# Reading the interface between a minibinder and a DUF7793 protein

A lone phenylalanine stood out among the leucines, isoleucine and valine of a helical patch on the target, a DUF7793 domain-containing protein from Sporocytophaga. Polar residues and lysines bordered this nonpolar surface. All structures and effects described here came from computation, with no experimental measurement.

Target sequence: MTEIREEYFELWLEDGVVKYRYHKGIIIDMEMAEKLVQYRLKLIEGKTYPGFVDARETVYIYNGAKKYLASDIGFIGTSAVAILIKSHVQKILGNTFILLKPAKIPVKLFTEEDKALQWLEDYK

Starting binder: SAEEKMEKQKKKIKKSIKEDVEGLSKKELEKLYDELMEEVDKTGLSEPMKKILKRLAKEVLLGQ

The predicted pose of the binder on its target:
């Protein structure tokens, strides 16, 4: 299985990176968060890869789903996460929050796709 | 150790934040700081958490 495409999001493995793209207007509740982890586990087939999350199309995530995705289970098979967003101000805010409450694995926000992918090279 | 890896990651993130604002004038940094304070206020975070986040942002951006 090399890719999973749903109405609201896409998940695929490319160049040793698990890539996530959320479609506009997606709302991630607990059920969706659990599906995302299950889809990742199928895609990676027991290996570990860095993750690239294209979140430039507005995404809302319920707090329970956020906690689940940031848990030990939520990071299974993931070595690091780069998150691509549109807003420079929100990038700085998000990275400051990560500094305050670091995740179990490296997590960093970006506004430039090439820089995000380059950063992930250290975690392949 | 996990604690050592976490501290290294924190240092890298802090460096990255400083690089994002490198070359900004004092006036530009103050404007960015004001924008960040507004964005913190828009979050659903508790008031104590907002205060901590605002202080950390000030420290990282302005060296206070």
């Amino acid at each position: 299985m090399t890719e999973i495409r749903e109405e609201y999001f896409e998940l695929w493995l490319e160049d040793g990176v698990v890539k996530y793209r959320y479609h506009k207007g997606i709302i991630i509740d607990m059920e969706m968060a659990e599906k995302l982890v299950q889809y990742r586990l199928k895609l990676i087939e027991g290996k570990t890869y860095p993750g690239f999350v294209d979140a430039r199309e507005t995404v809302y995530i319920y707090n329970g789903a956020k906690k689940y995705l940031a848990s030990d289970i939520g990071f299974i098979g993931t070595s690091a996460v780069a998150i691509l967003i549109k807003s420079h101000v929100q990038k700085i805010l998000g990275n400051t929050f990560i500094l305050l409450k670091p995740a179990k694995i490296p997590v960093k926000l970006f506004t430039e796709e090439d820089k995000a992918l380059q950063w992930l090279e250290d975690y392949k | 150790s996990a604690e050592e890896k976490m501290e290294k990651q924190k240092k890298k993130i802090k460096k990255s934040i400083k690089e994002d604002v490198e070359g900004l004038s004092k006036k530009e940094l103050e404007k960015l700081y004001d924008e960040l304070m507004e964005e913190v206020d828009k979050t659903g975070l508790s008031e104590p958490m907002k205060k901590i986040l605002k202080r950390l942002a000030k420290e990282v951006l302005l060296g206070q």

The binder had 64 residues in three helices, so every residue numbered above 64 belongs to the target. Its first helix ran past the target's Asn95, Leu99 and Lys108, its second covered Val89, Ile92 and Leu93, and its third met Thr96, Phe97 and Leu100. In each round, a script made substitutions in the incumbent, the best design so far, and the variant was compared with it.

## Round 1: I17V + L36Y

Ile17 in helix 1 touched Asn95 and Thr96, while Leu36 in helix 2 lay against Val89, Ile92 and Leu93. Predicted affinity held level, and the starting design remained the incumbent.

The binder shifted, with Val17 meeting Ile92 and Tyr36 keeping Ile92 and Leu93. Ile13 gained Thr96 and Leu100, whereas Met6 and Lys10 left Pro102. These gains and losses may have cancelled.

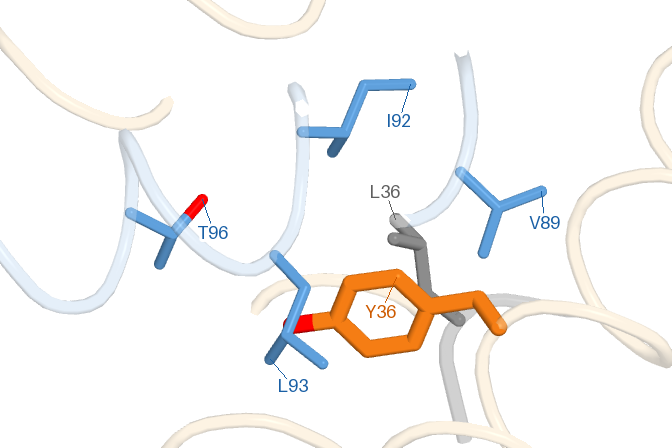
L36Y beside Val89, Ile92, Leu93 and Thr96, with the old side chain gray, the new one orange and target residues blue. Each close-up shows one of several predicted models, with close polar atoms joined by dashes; the text counts only contacts that most of the models share.

## Round 2: I13Y + E39D

Ile13 in helix 1 contacted Asn95 and Lys108. Glu39 in helix 2 touched Val89 and hydrogen-bonded to Gln90. Predicted affinity fell, and the pair was dropped.

In a shifted pose, Tyr13 lay on Thr96 and Leu99. Asp39 kept Val89 but lost the hydrogen bond, perhaps because it was a methylene shorter. The bulky ring could equally have been responsible.

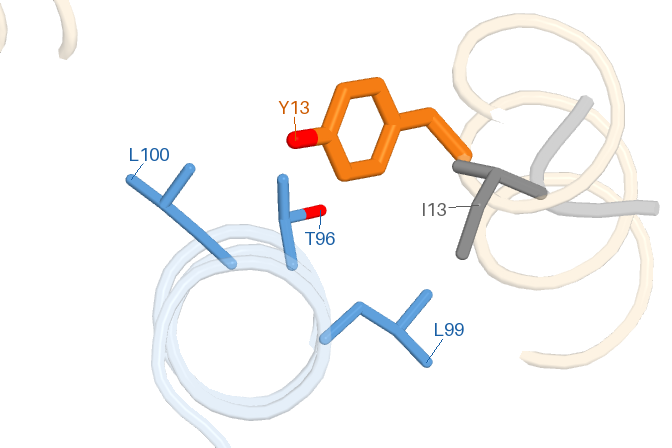
I13Y near Thr96, Leu99 and Leu100, with the old binder laid onto the new pose.

## Round 3: Y33F + D34G

Neither Tyr33 nor Asp34, both in helix 2, made lasting contact with the target. Predicted affinity rose, and this variant became the incumbent.

Phe33 and Gly34 also stayed clear of the target, so contacts did not explain the gain. Removing a hydroxyl and a charge may have altered the binder's own packing, although glycine usually destabilizes a helix.

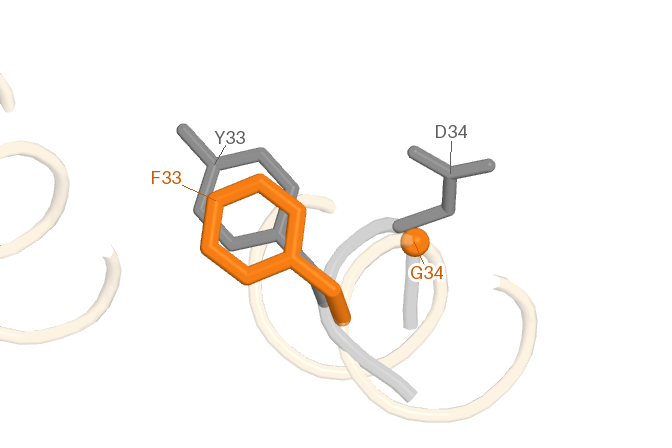
Y33F + D34G, with no target residue near enough to be drawn.

## Round 4: K12R + D20N

In helix 1, Lys12 grazed Tyr123, while Asp20 formed a salt bridge with Lys91 and touched Ile92. The substitutions raised predicted affinity and were carried forward with those of round 3.

Arg12 only brushed Leu99. Asn20 lay against Lys91 and Ile92, made a backbone hydrogen bond with Lys91 and hydrogen-bonded to Asn95. The binder moved, bringing Gln9 to Leu100, Ile13 to Thr96 and Leu32 to His88, while Met6 and Lys10 left Pro102. An amide can both donate and accept hydrogen bonds, which may have suited this polar edge, though Arg12's share was unknown.

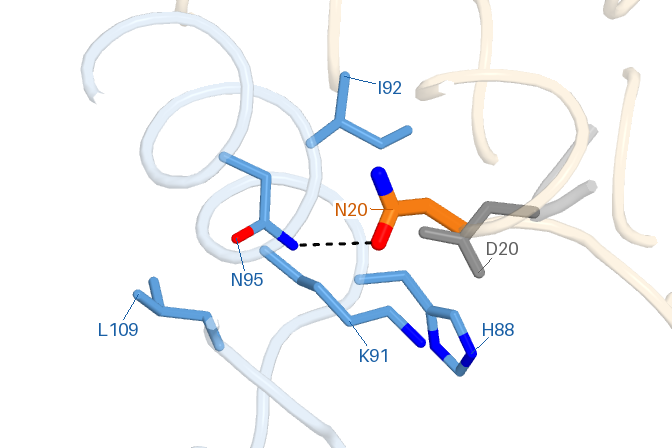
D20N among His88, Lys91, Ile92, Asn95 and Leu109.

## Round 5: I13F + V21L

Ile13 now rested on Thr96, and Val21, further along helix 1, on Ile92. Predicted affinity fell sharply, leaving the incumbent in place.

Phe13 reached Thr96, Leu99 and Leu100, and Leu21 kept Ile92. However, Leu36 lost Ile92 and Met49 lost Leu100. The larger side chains may have propped the other helices away from the target.

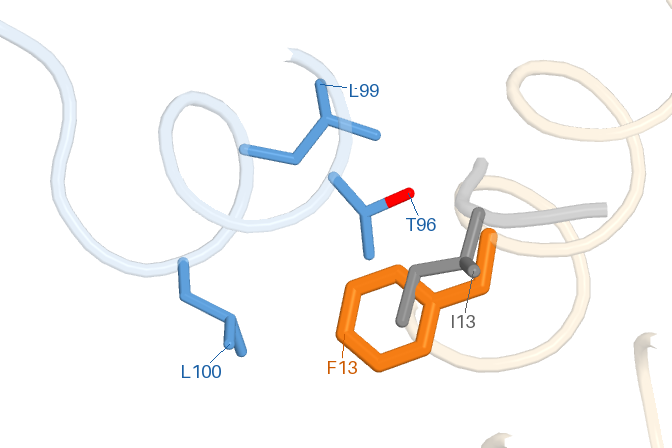
I13F beside Thr96, Leu99 and Leu100.

## Round 6: Q9K + L45M

Gln9 in helix 1 touched Leu100, and Leu45, in the loop after helix 2, touched Phe97. Predicted affinity was essentially unchanged, so neither substitution was kept.

Lys9 retained Leu100, plausibly through its aliphatic stem. Met45 merely skimmed Leu93 and Thr96, and Thr43 lost Phe97. This suggested some tolerance in how the loop met the aromatic ring.

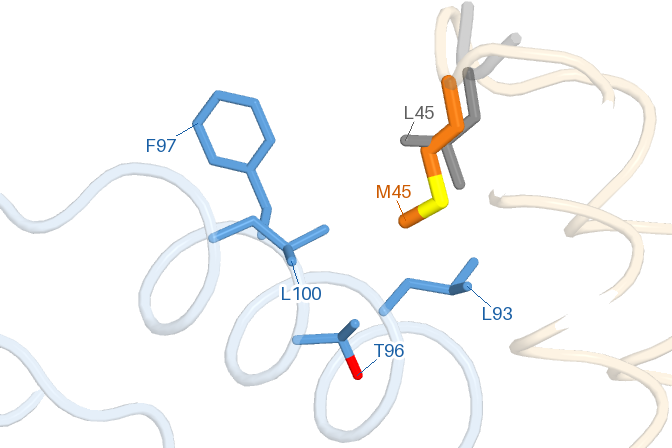
L45M near Leu93, Thr96, Phe97 and Leu100.

## Round 7: S16W + E39H

Ser16 in helix 1 lightly touched Asn95 and Leu99, and Glu39 lay against Val89. A steep fall in predicted affinity ruled the pair out.

The complex could not be modelled reliably, so the new contacts were unknown. Tryptophan may have been too large for the space a serine had occupied, but His39 could also have contributed.

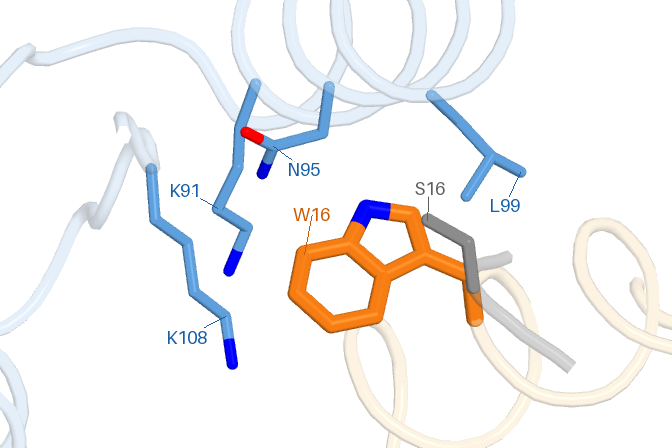
S16W near Lys91, Asn95, Leu99 and Lys108.

## Round 8: S16P + E19D

Ser16 sat at the fringe of Asn95 and Leu99, while Glu19, a turn further on, formed a salt bridge with Lys108. Predicted affinity fell far below the incumbent's.

No dependable binding arrangement emerged. Proline lacks the backbone NH that a helix needs and may have distorted helix 1, while the shorter aspartate might have struggled to reach Lys108.

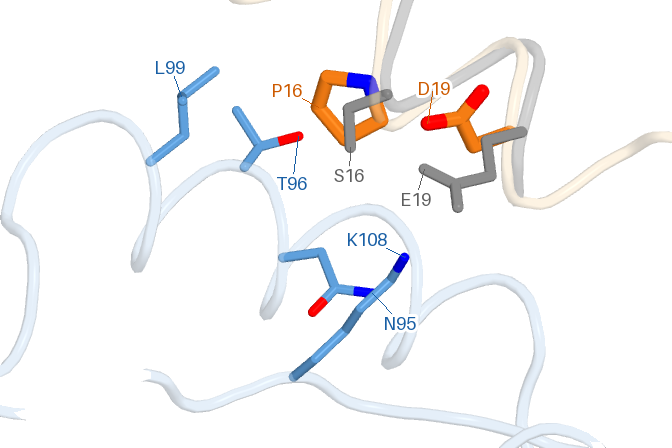
S16P + E19D near Asn95, Thr96, Leu99 and Lys108.

## Round 9: L32F + E39F

Leu32 in helix 2 nestled against His88, Val89 and Ile92, and Glu39 also touched Val89. With both replaced, predicted affinity fell heavily, and the incumbent stood.

The variant's placement was too uncertain to read contacts from. Two rigid rings on the same helical face may have crowded the surface around Val89.

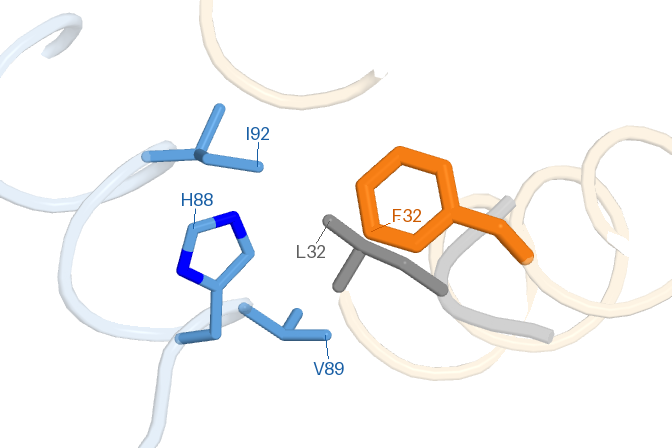
L32F beside His88, Val89 and Ile92.

## Round 10: E19Q + L36H

Glu19 paired with Lys108, and Leu36 covered Ile92 and Leu93. The variant was set aside after predicted affinity fell.

Neutral Gln19 made no persistent target contact. His36 kept both neighbours, but Met49 lost Leu100. Either the missing salt bridge or a polar ring on aliphatic side chains could have accounted for the fall.

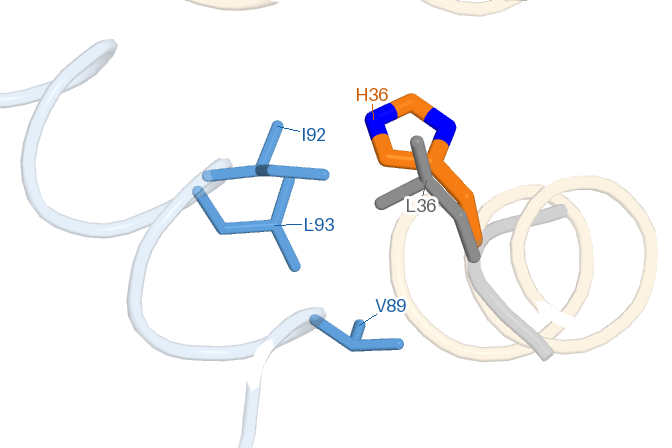
L36H beside Val89, Ile92 and Leu93.

## Round 11: R12I + L36V

Arg12 had only glancing contact with Leu99, whereas Leu36 sat on Ile92 and Leu93. Predicted affinity fell a long way, and the incumbent was retained.

Ile12 settled against Leu99 and Ser16 hydrogen-bonded to Thr96, but Val36 only grazed Val89 and Ile92, and Met49 lost Leu100. Valine was probably too short here. Since tyrosine had been tolerated in round 1, position 36 seemed to need both reach and a largely nonpolar surface.

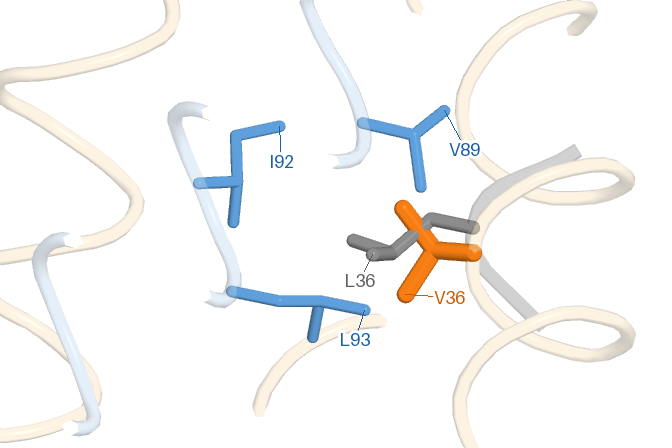
L36V near Val89, Ile92 and Leu93.

## Round 12: N20D + E39K

Asn20 touched Ile92 and hydrogen-bonded with Lys91 and Asn95, while Glu39 touched Val89. The result was a large fall in predicted affinity, and the pair was discarded.

Asp20 regained the Lys91 salt bridge and made a backbone hydrogen bond with His88, but lost Asn95. Lys39 scarcely reached Gln90 and Leu93. The binder moved, giving up the contacts that Gln9, Ile13 and Leu32 had gained in round 4. The salt bridge may have favored a poorer pose, although the charge reversal at position 39 confounded that reading.

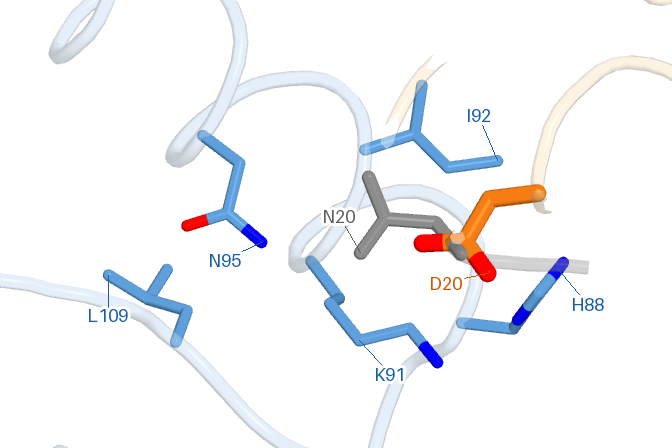
N20D among His88, Lys91, Ile92, Asn95 and Leu109.

## Round 13: I13R + I17E

Ile13 lay on Thr96, and Ile17, a turn along helix 1, just reached Ile92. Predicted affinity fell steeply, so both isoleucines stayed.

The prediction did not settle on a credible complex. Charged groups are costly to strip of water, which probably made them poor partners for this mostly nonpolar surface.

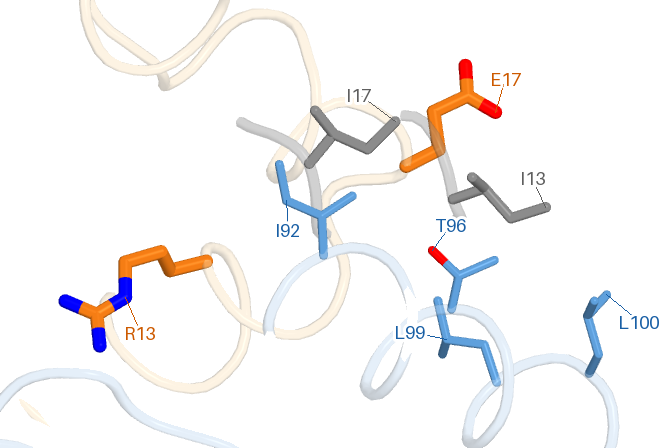
I13R + I17E near Ile92, Thr96, Leu99 and Leu100, with the variant laid onto the earlier design's pose.

## Round 14: N20D + L53F

Asn20 engaged Lys91, Ile92 and Asn95, and Leu53 in helix 3 touched Thr96. This pair lowered predicted affinity greatly and was not kept.

Phe53 spread across Leu93, Thr96, Phe97 and Leu100. Asp20 again traded Asn95 for the Lys91 salt bridge, and the binder shifted with the same losses at Gln9, Ile13 and Leu32 as in round 12. The repetition implicated aspartate, though it was never tested alone.

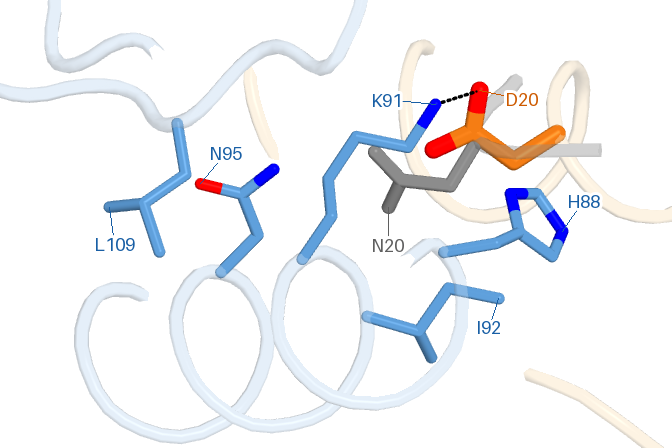
N20D with His88, Lys91, Ile92, Asn95 and Leu109 around it.

## Round 15: L24A + L32E

Leu24, in the loop after helix 1, touched His88, and Leu32 contacted His88, Val89 and Ile92. Predicted affinity fell markedly, and the incumbent continued.

Ala24 no longer held the target, and Glu32 kept His88 and Val89 but lost Ile92. Farther away, Thr43 left Phe97 and Met49 left Leu100. Shortening one leucine and charging the other probably weakened the nonpolar cover at this end of the target's helix.

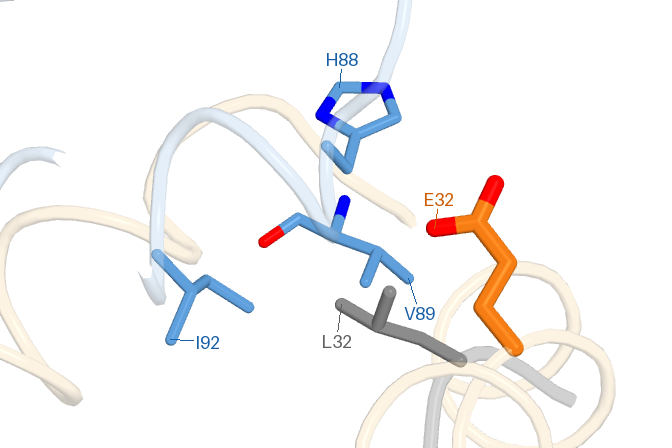
L32E beside His88, Val89 and Ile92.

## Round 16: T43N + L53F

Thr43, in the loop after helix 2, touched Leu93 and Phe97, while Leu53 met Thr96. Predicted affinity fell, and neither substitution went forward.

Asn43 kept only Phe97, perhaps for want of threonine's methyl group. Phe53 touched Ile92, Leu93 and Thr96. As in round 14, its wider reach came without an overall gain, possibly because the ring strained the packing between helices.

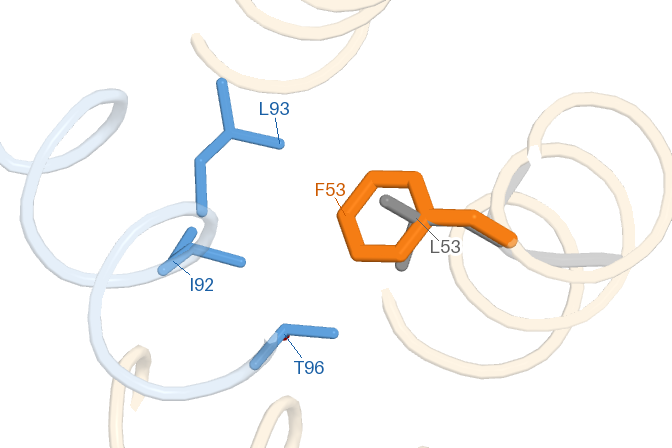
L53F beside Ile92, Leu93 and Thr96.

## Round 17: E35F + L53K

Glu35 in helix 2 brushed Val89, and Leu53 rested against Thr96. There was a pronounced fall in predicted affinity, so the incumbent held.

No trustworthy pose was obtained. Lysine may have brought an unpaired charge into a nonpolar region, but the effect of Phe35 could not be separated from it.

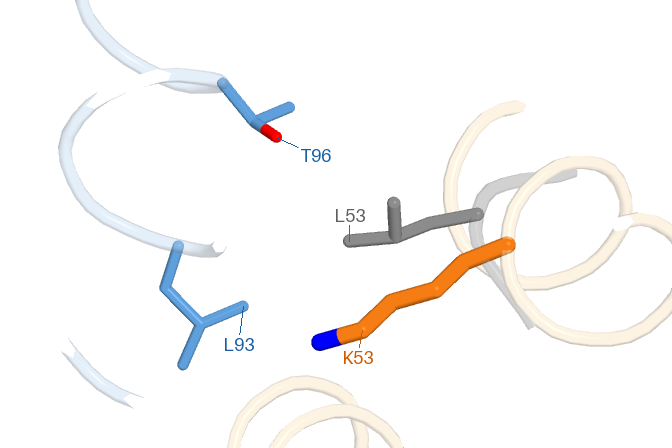
L53K near Leu93 and Thr96, with the variant laid onto the earlier design's pose.

## Round 18: I13R + L45V

Ile13 contacted Thr96, and Leu45 contacted Phe97. Predicted affinity again fell sharply, and the pair was rejected.

As in round 13, the variant carrying Arg13 could not be placed with confidence. Together with the tyrosine and phenylalanine variants, this suggested that position 13 preferred a compact aliphatic residue. The shorter Val45 may have added to the loss.

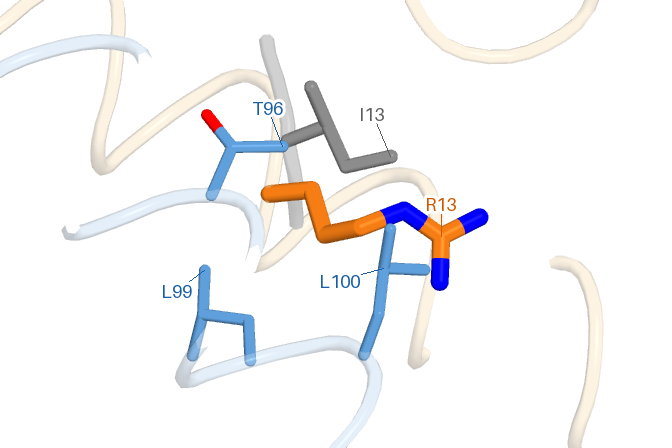
I13R near Thr96, Leu99 and Leu100.

## What the target wants from a binder

The best design was the incumbent from round 4, carrying K12R + D20N + Y33F + D34G. Its predicted affinity was far above that of the start, and its interface was modelled with confidence.

Final binder: SAEEKMEKQKKRIKKSIKENVEGLSKKELEKLFGELMEEVDKTGLSEPMKKILKRLAKEVLLGQ

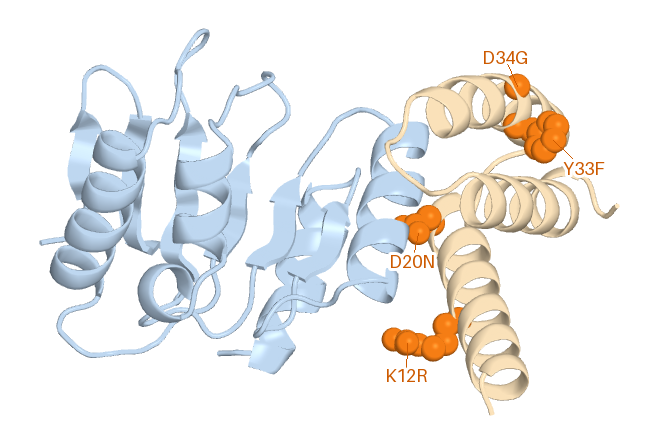
The final complex, with the target pale blue, the binder pale orange and side chains that differ from the start as orange spheres.

Because substitutions always came in pairs, preferences at single positions remained inferences. The predictions favored moderately sized aliphatic side chains over the target's helical patch: Val21, Leu32 and Leu36 around Ile92, Leu24 at His88, Ile13 and Leu53 at Thr96, and Met49 at Leu100. Thr43 and Leu45 covered Phe97, with some apparent latitude at position 45.

At the polar edge, they favored a neutral amide at position 20, hydrogen-bonding with Lys91 and Asn95, and a glutamate at position 19 to reach Lys108. Every variant that replaced Glu39 fared worse. Phe33 and Gly34 were favored as a pair, for reasons the contacts did not reveal.

The predictions argued against aromatic rings at positions 13, 32 and 53, charges at 13, 17, 32 and 53, aspartate at 20, a short or strongly polar residue at 36, and tryptophan or proline at 16. They favored a close fit of the whole binder over any one side chain's wider reach.